Tuning a minibinder against an LpdD-like protein

The target is an LpdD-like chaperone-like domain-containing protein from Eubacteriales, and the sequence used here may be a single domain of it.

Target sequence: MDLEVKVGSAPCAVRLILTTTQGRGLCGFLTGGEAHVGGVAYAVPRPKSSGEGLIADLSTICGPGHKDVYAAQTVAKQLCLATNETVCICAGLHLDHASQAQIKEMMDNCTQAAQQAAEAYKKMGGQ

The starting design is a 75-residue minibinder: MTYEELLRKVDENDSPNYPFGVPRKRPDGTTIIIMLLSFGDSPILYIVIEQDEDGEDLSEQFLKSHEEALAIYNQ

Here is the predicted structure of the unmutated complex.
């Protein structure tokens, strides 16, 4: 089953497509601007050794020069902590001549997309 | 840490958890990380993250200049 979330407006819009497995993990593709494969983040939920709360154990793979993998990491961690599931996110975000403000806006849109996807996913599981 | 050293370490960093970033462990057990973010050939936006010893984010700041980011990172 797939979820699709779109946040923001051109040129800073982002899109998250998320494939679900009914509790055995989430896999997604996060894009904005010129879509591509920039990097991958993998997040595994783990109880804190202190016994309270969760942490996400992160691993990333990025292509040479692809700093957009931070967006994959951010979204994977957020979904992992919100759902208590293993999450894998591939990201490709590219905007020619982006200002620093547009980079920040795209990142805010990625965070919002993860929040909306987590909320939509929980509604499916609560039904 | 200087800007020249940051650039060198980012090019050398193969960390799976800090892509294009440099962590520094503090005496109190927290970790501070400086990271570089861009979407193509655009300017770099700097990210400074502080984490507790379990790896949980305590703060996250987006900075426009390396001077501001390094001033926080070097604290």
């Amino acid at each position: 089953m797939d979820l699709e979330v779109k946040v923001g407006s051109a040129p800073c819009a982002v899109r998250l497509i998320l494939t679900t497995t009914q509790g055995r993990g989430l896999c997604g593709f996060l894009t904005g601007g010129e879509a591509h494969v920039g990097g991958v983040a993998y997040a595994v939920p783990r109880p804190k050794s202190s016994g309270e709360g969760l942490i996400a154990d992160l691993s990333t793979i990025c292509g040479p020069g692809h700093k957009d993998v931070y967006a994959a990491q951010t979204v994977a961690k957020q979904l992992c902590l919100a759902t208590n599931e293993t999450v894998c996110i591939c990201a490709g975000l590219h905007l020619d001549h982006a200002s620093q403000a547009q980079i920040k806006e795209m990142m805010d849109n990625c965070t919002q997309a993860a929040q909306q996807a987590a909320e939509a996913y929980k509604k499916m599981g609560g039904q | 840490m200087t800007y020249e050293e940051l650039l060198r370490k980012v090019d050398e960093n193969d960390s799976p958890n800090y892509p294009f970033g440099v962590p520094r462990k503090r005496p109190d057990g927290t970790t501070i990380i400086i990271m570089l973010l861009s979407f193509g050939d655009s300017p770099i936006l700097y990210i400074v993250i502080e984490q507790d010893e379990d790896g949980e984010d305590l703060s996250e700041q987006f900075l426009k200049s390396h001077e501001e980011a390094l001033a926080i990172y070097n604290q």

The site spans helical stretches of the target, with Tyr70, Gln73 and Lys77 on one and Gln100, Ile103, Lys104, Met106 and Met107 on another. It also takes in strand residues such as Thr60 and Leu93, and loops around Ser49, Lys67 and Asp96. All structures and binding changes here come from a model's predictions, not from measurements. Each trial mutates the best binder so far, called the parent.

Trial 1 combines Ser15Trp, Pro19Ile and Ile47Arg, and the modelled interaction gets much weaker. In the parent, Pro19 rests on the target's Val69 and Ile47 on its Tyr70, while Ser15 has no steady partner. The variant cannot be placed reliably on the target, so its contacts offer no explanation.

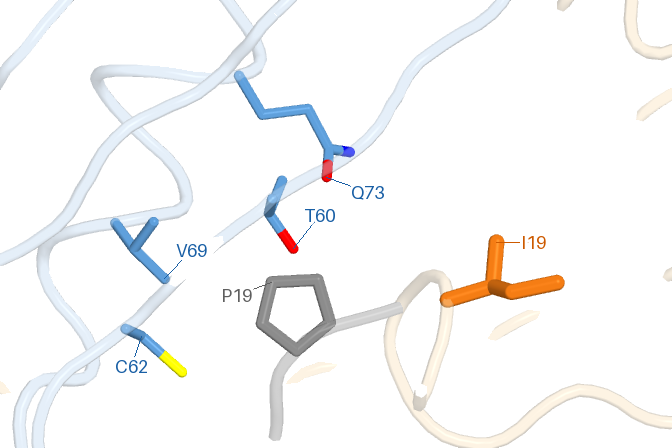
Pro19Ile laid onto the parent's pose near target Thr60, Cys62, Val69 and Gln73, with the old side chain gray, the new one orange and target residues blue. The close-ups each come from a single predicted structure, whose polar contacts are dashed; some don't hold up in repeat predictions, and the text doesn't count them.

With Asp11Asn and Met35Tyr, trial 2 strengthens the modelled interaction and becomes the parent. Helix position 11 makes no lasting contact either way. On a binder strand, Tyr35 keeps methionine's packing against target Tyr70 and adds a hydrogen bond to target Gln73. An aromatic neighbor may suit Tyr70, though neither mutation is tested alone.

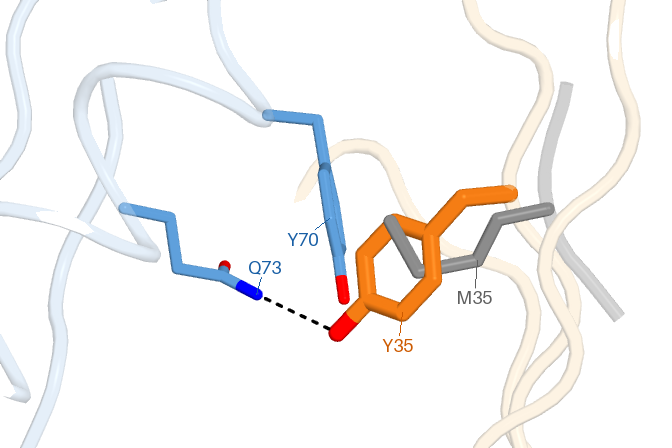
Met35Tyr beside target Tyr70 and Gln73.

Trial 3 tries Phe39Tyr and Ile47Trp, leaving the modelled interaction far weaker. The binder's Phe39 reaches from a loop into a largely hydrophobic pocket that includes target Leu93, Ile103 and Met106. Tyrosine stays near these but loses target Asp68, His94 and a backbone hydrogen bond with Leu95, perhaps because its hydroxyl fits poorly. Trp47 keeps target Tyr70 and reaches Met107, and its bulk could also contribute.

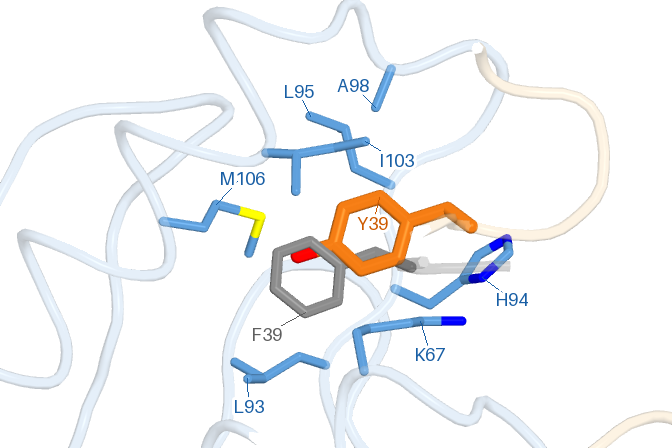
Phe39Tyr among target Leu93, His94, Leu95, Ile103 and Met106.

Asp41Lys and Asp54Glu come in trial 4, and the modelled interaction gets stronger, so both carry forward. Asp41 sits close to the target's Asp96, a like charge. Lysine removes that repulsion, lies against Asp96 and hydrogen bonds through its backbone to Asp96 and His97. The longer Glu54 keeps a bond to target Ser49 and trades one with Arg46 for bonds to the backbone of Ser49 and Ser50.

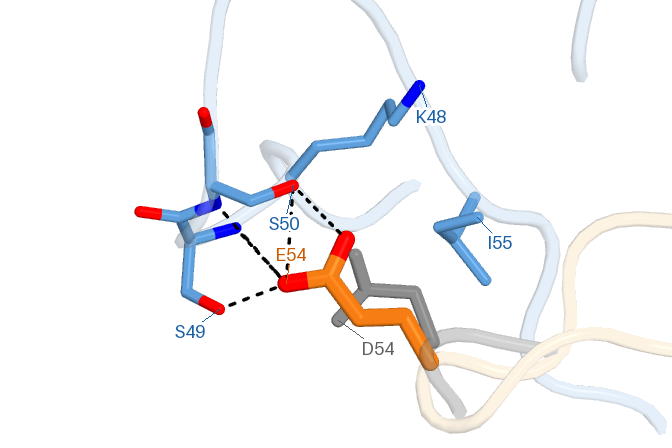
Asp54Glu near target Lys48, Ser49, Ser50 and Ile55.

Trial 5 pairs Glu54Tyr with Phe62Trp, and the modelled interaction weakens sharply. Tyr54 gives up the hydrogen bonds to the target's serine loop and only grazes it. Trp62 covers target Lys104 and Met107 as phenylalanine does, while binder Glu60 loses its bond to target Tyr70. The lost polar contacts are a plausible cause.

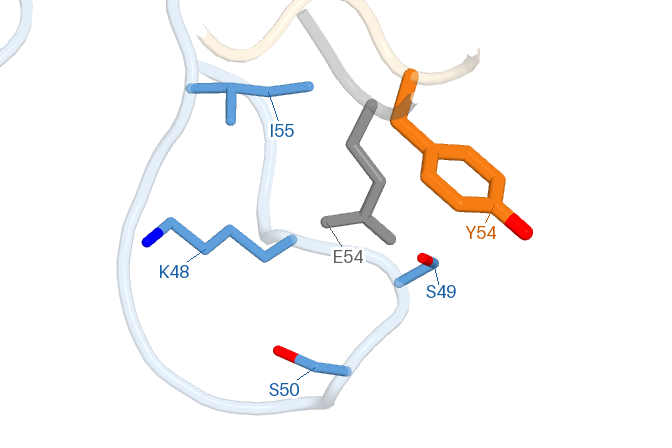
Glu54Tyr near target Lys48, Ser49, Ser50 and Ile55.

Ile49Leu, alone in trial 6, gives a stronger modelled interaction and is kept. Isoleucine at this strand position packs against target Tyr70, whereas leucine only brushes Tyr70, Gln73 and Lys77. Binder Ile44 gains contact with target Lys67, but the contacts do not clearly explain the improvement.

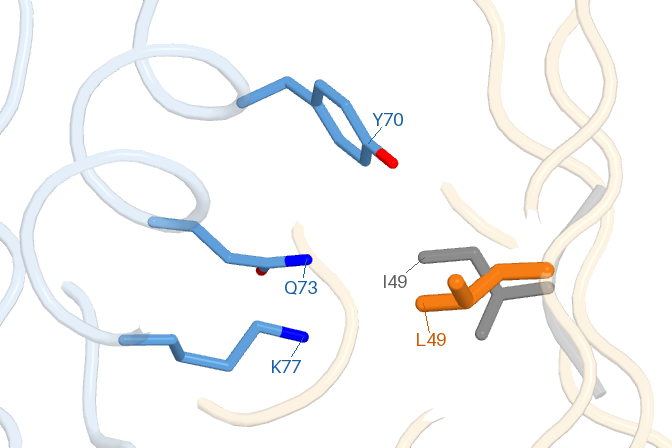
Ile49Leu with target Tyr70, Gln73 and Lys77.

Trial 7 brings Phe20Asn, Ser38Gln and Lys64Glu, and the modelled interaction strengthens, making this the new parent. Phe20 spreads over the target between Cys62 and Val69, while Asn20 hydrogen bonds to the backbone of His66 and stays against Lys67. Where Ser38 makes only glancing contact, Gln38 lies along target Lys67 and pairs backbones with it. Position 64 keeps its contacts with target Gln100. The new hydrogen bonds may matter, but the credit cannot be divided.

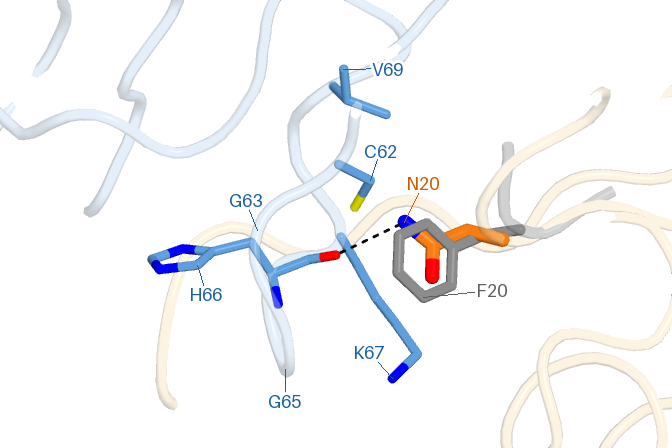
Phe20Asn by target Cys62, His66, Lys67 and Val69.

In trial 8, Pro19Gly and Asn20Gln make the modelled interaction weaker. Glycine loses proline's packing against target Thr60 and Cys62, and probably loosens the binder loop. Gln20 bonds to target Thr60 and leaves His66 and Lys67. Either change could be responsible.

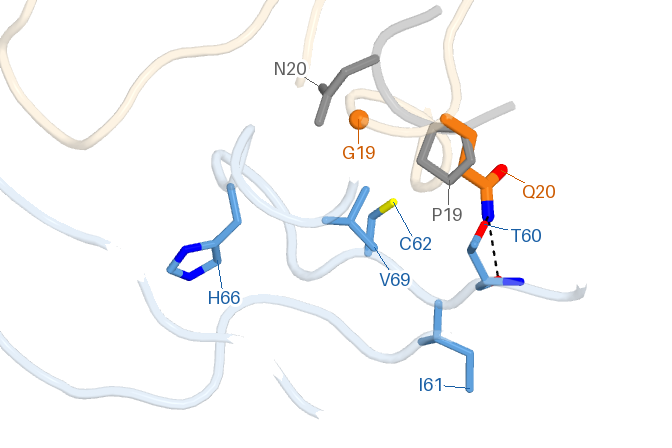
Pro19Gly and Asn20Gln, with the old binder laid onto the new pose, near target Thr60, Cys62 and His66.

Trial 9 changes only Gln38Glu, and the modelled interaction gets weaker. A negative charge next to target Lys67 looks attractive, yet no salt bridge appears, and the packing and backbone bond stay the same. The contacts explain little, although the nearby target Asp68 may disfavor another acid.

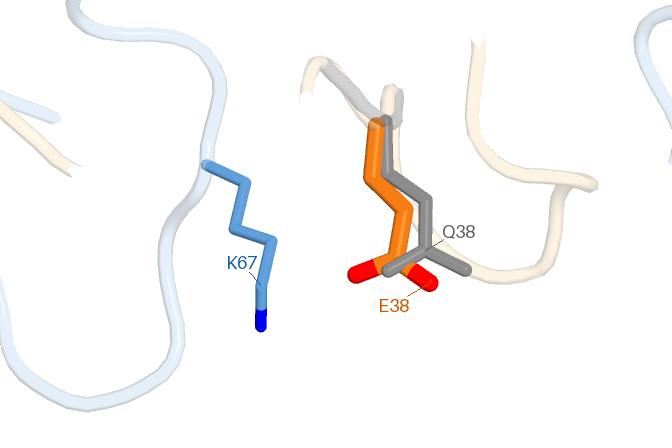
Gln38Glu beside target Lys67.

Tyr35Phe in trial 10 leaves the modelled interaction about the same, and the parent keeps tyrosine. The ring still meets target Tyr70, but the hydrogen bond to Gln73 is gone, and contacts shift around binder residues 16 to 20. The hydroxyl therefore seems dispensable.

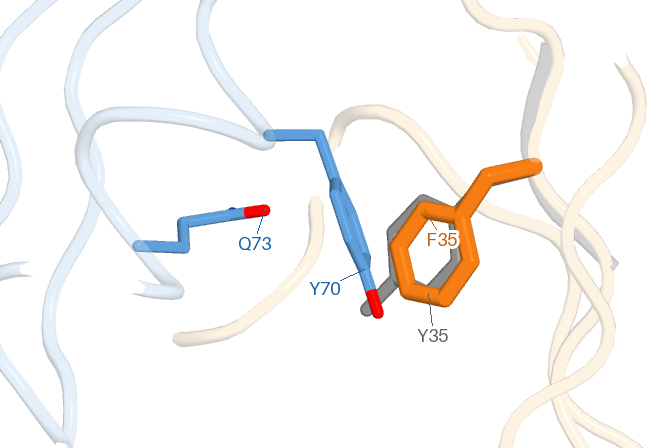
Tyr35Phe beside target Tyr70 and Gln73.

Trial 11 introduces Gln38Gly and Gln51Ala, and the result is a much weaker modelled interaction. Gly38 no longer packs against target Lys67, and its backbone bond moves to Asp68. Binder Asn20 also lets go of target His66 and Lys67. Ala51 loses only a faint touch on target Lys77, so disruption around Lys67 is the likelier cause, though it is not isolated.

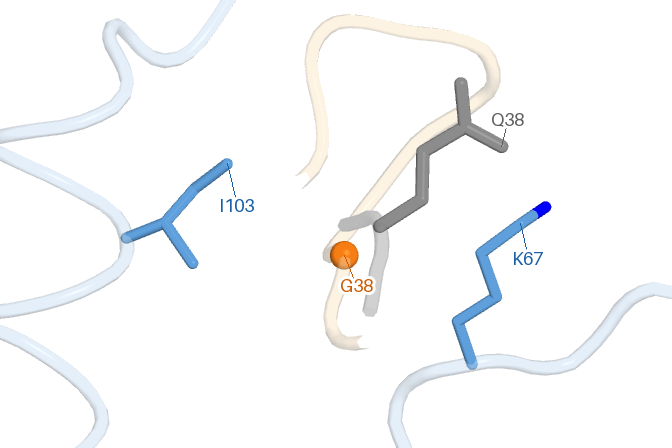
Gln38Gly with target Lys67 and Ile103.

After Glu56Arg in trial 12, the modelled interaction is essentially unchanged, and the parent stands. Glutamate's salt bridge with target Lys48 and contact with Ile55 give way to a hydrogen bond to the backbone of target Leu54 and packing against Leu81. The new contacts may offset the lost ones.

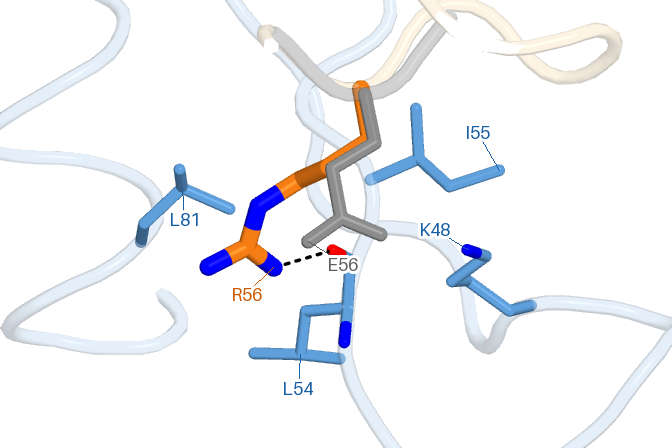
Glu56Arg among target Lys48, Leu54, Ile55 and Leu81.

Trial 13 makes Phe39Asn and Leu45Phe, which greatly weaken the modelled interaction. Asn39 hydrogen bonds to the backbone of target Leu95 but loses all the ring's packing. Phe45 retains target Gln100 and Lys104 while losing Ile103. Together with trial 3, this suggests that the pocket prefers a nonpolar ring, although both trials carry another mutation.

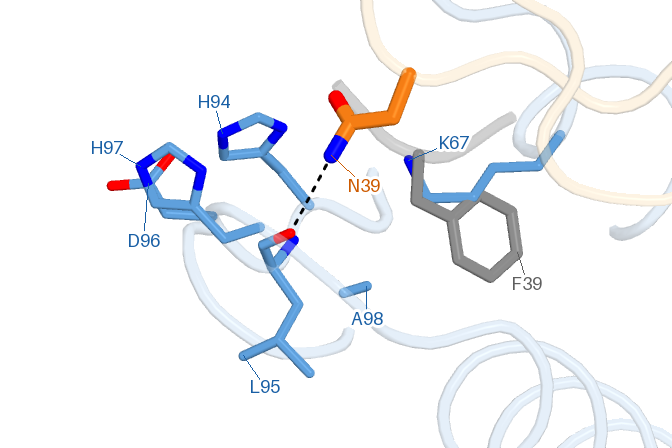
Phe39Asn, with the old binder laid onto the new pose, near target Lys67, His94, Leu95 and Ala98.

Glu64Gln, in trial 14, makes no appreciable difference to the modelled interaction and is not kept. Both residues lean on target Gln100 and bond to it through their backbone, which may be why the charge matters little.

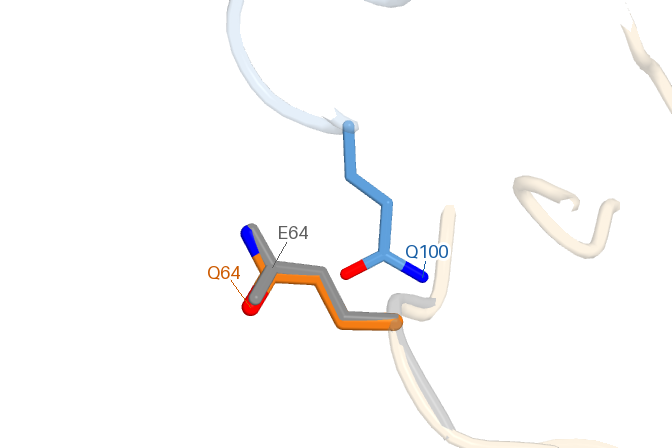
Glu64Gln beside target Gln100.

Trial 15 is the reversion Glu54Asp, and the modelled interaction holds roughly steady, so Glu54 stays. Aspartate keeps a hydrogen bond to target Ser49 while shedding the other contacts, including those with Arg46 and Ile55. This hints that Asp41Lys supplies the gain in trial 4, though the parent has changed since.

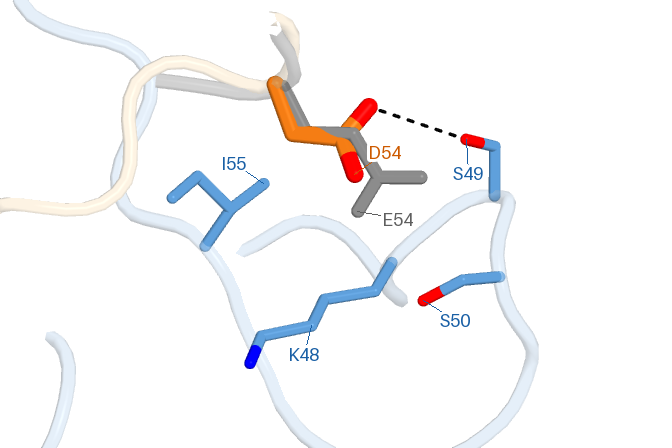
Glu54Asp near target Lys48, Ser49, Ser50 and Ile55.

With Leu37Phe and Glu54Trp in trial 16, the modelled interaction gets weaker. Phe37 keeps leucine's contacts with target Ile103 and Met107 and adds Asp68 and Tyr70. However, binder Phe39 and Lys41 lose their backbone bonds to target Leu95 and Asp96, respectively, as if the larger ring displaced their loop. Trp54 retains only a bond to target Ser49 and may share the blame.

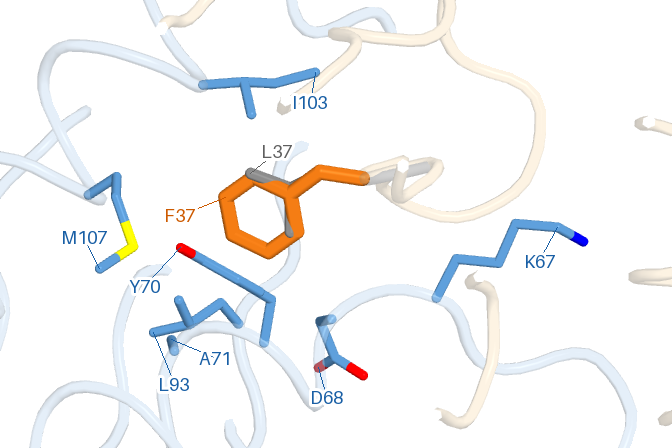
Leu37Phe among target Asp68, Tyr70, Ile103 and Met107.

The best design is the one from trial 7, with a modelled interaction far stronger than the start's and a confidently predicted interface. It carries Asp11Asn, Phe20Asn, Met35Tyr, Ser38Gln, Asp41Lys, Ile49Leu, Asp54Glu and Lys64Glu.

Final sequence: MTYEELLRKVNENDSPNYPNGVPRKRPDGTTIIIYLLQFGKSPILYIVLEQDEEGEDLSEQFLESHEEALAIYNQ

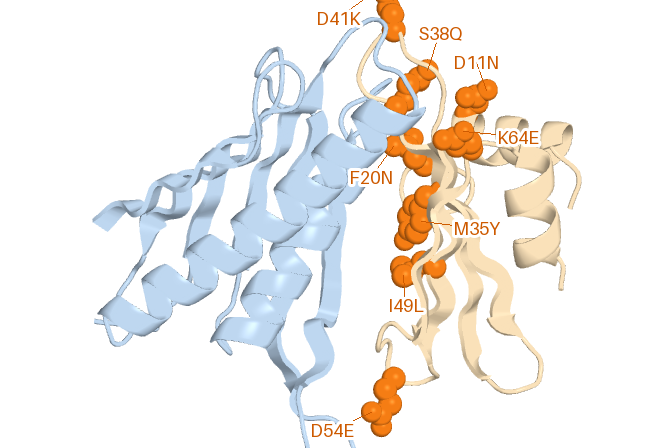
The final complex, with the target pale blue, the binder pale orange and side chains that differ from the start as orange spheres.

The predictions favor a binder with a hydrophobic center: Phe39 in the target's pocket around Leu93, Ile103 and Met106, supported by Leu37, Leu45 and Phe62. Around target Tyr70, they favor an aromatic ring at binder position 35, isoleucine at 47 and leucine at 49. Along the target's stretch from Thr60 to Lys67, the preferred binder residues are Pro19, Asn20 and a neutral Gln38. Lysine appears to suit position 41, opposite target Asp96, and either acid serves at 54, while 56 and 64 tolerate a change of charge.

The predictions disfavor glutamate at binder position 38. Less certainly, because these mutations come in combinations, they also argue against polar groups at 39, glycine at 19 or 38, arginine at 47, and bulkier aromatics at 37, 45, 47, 54 or 62.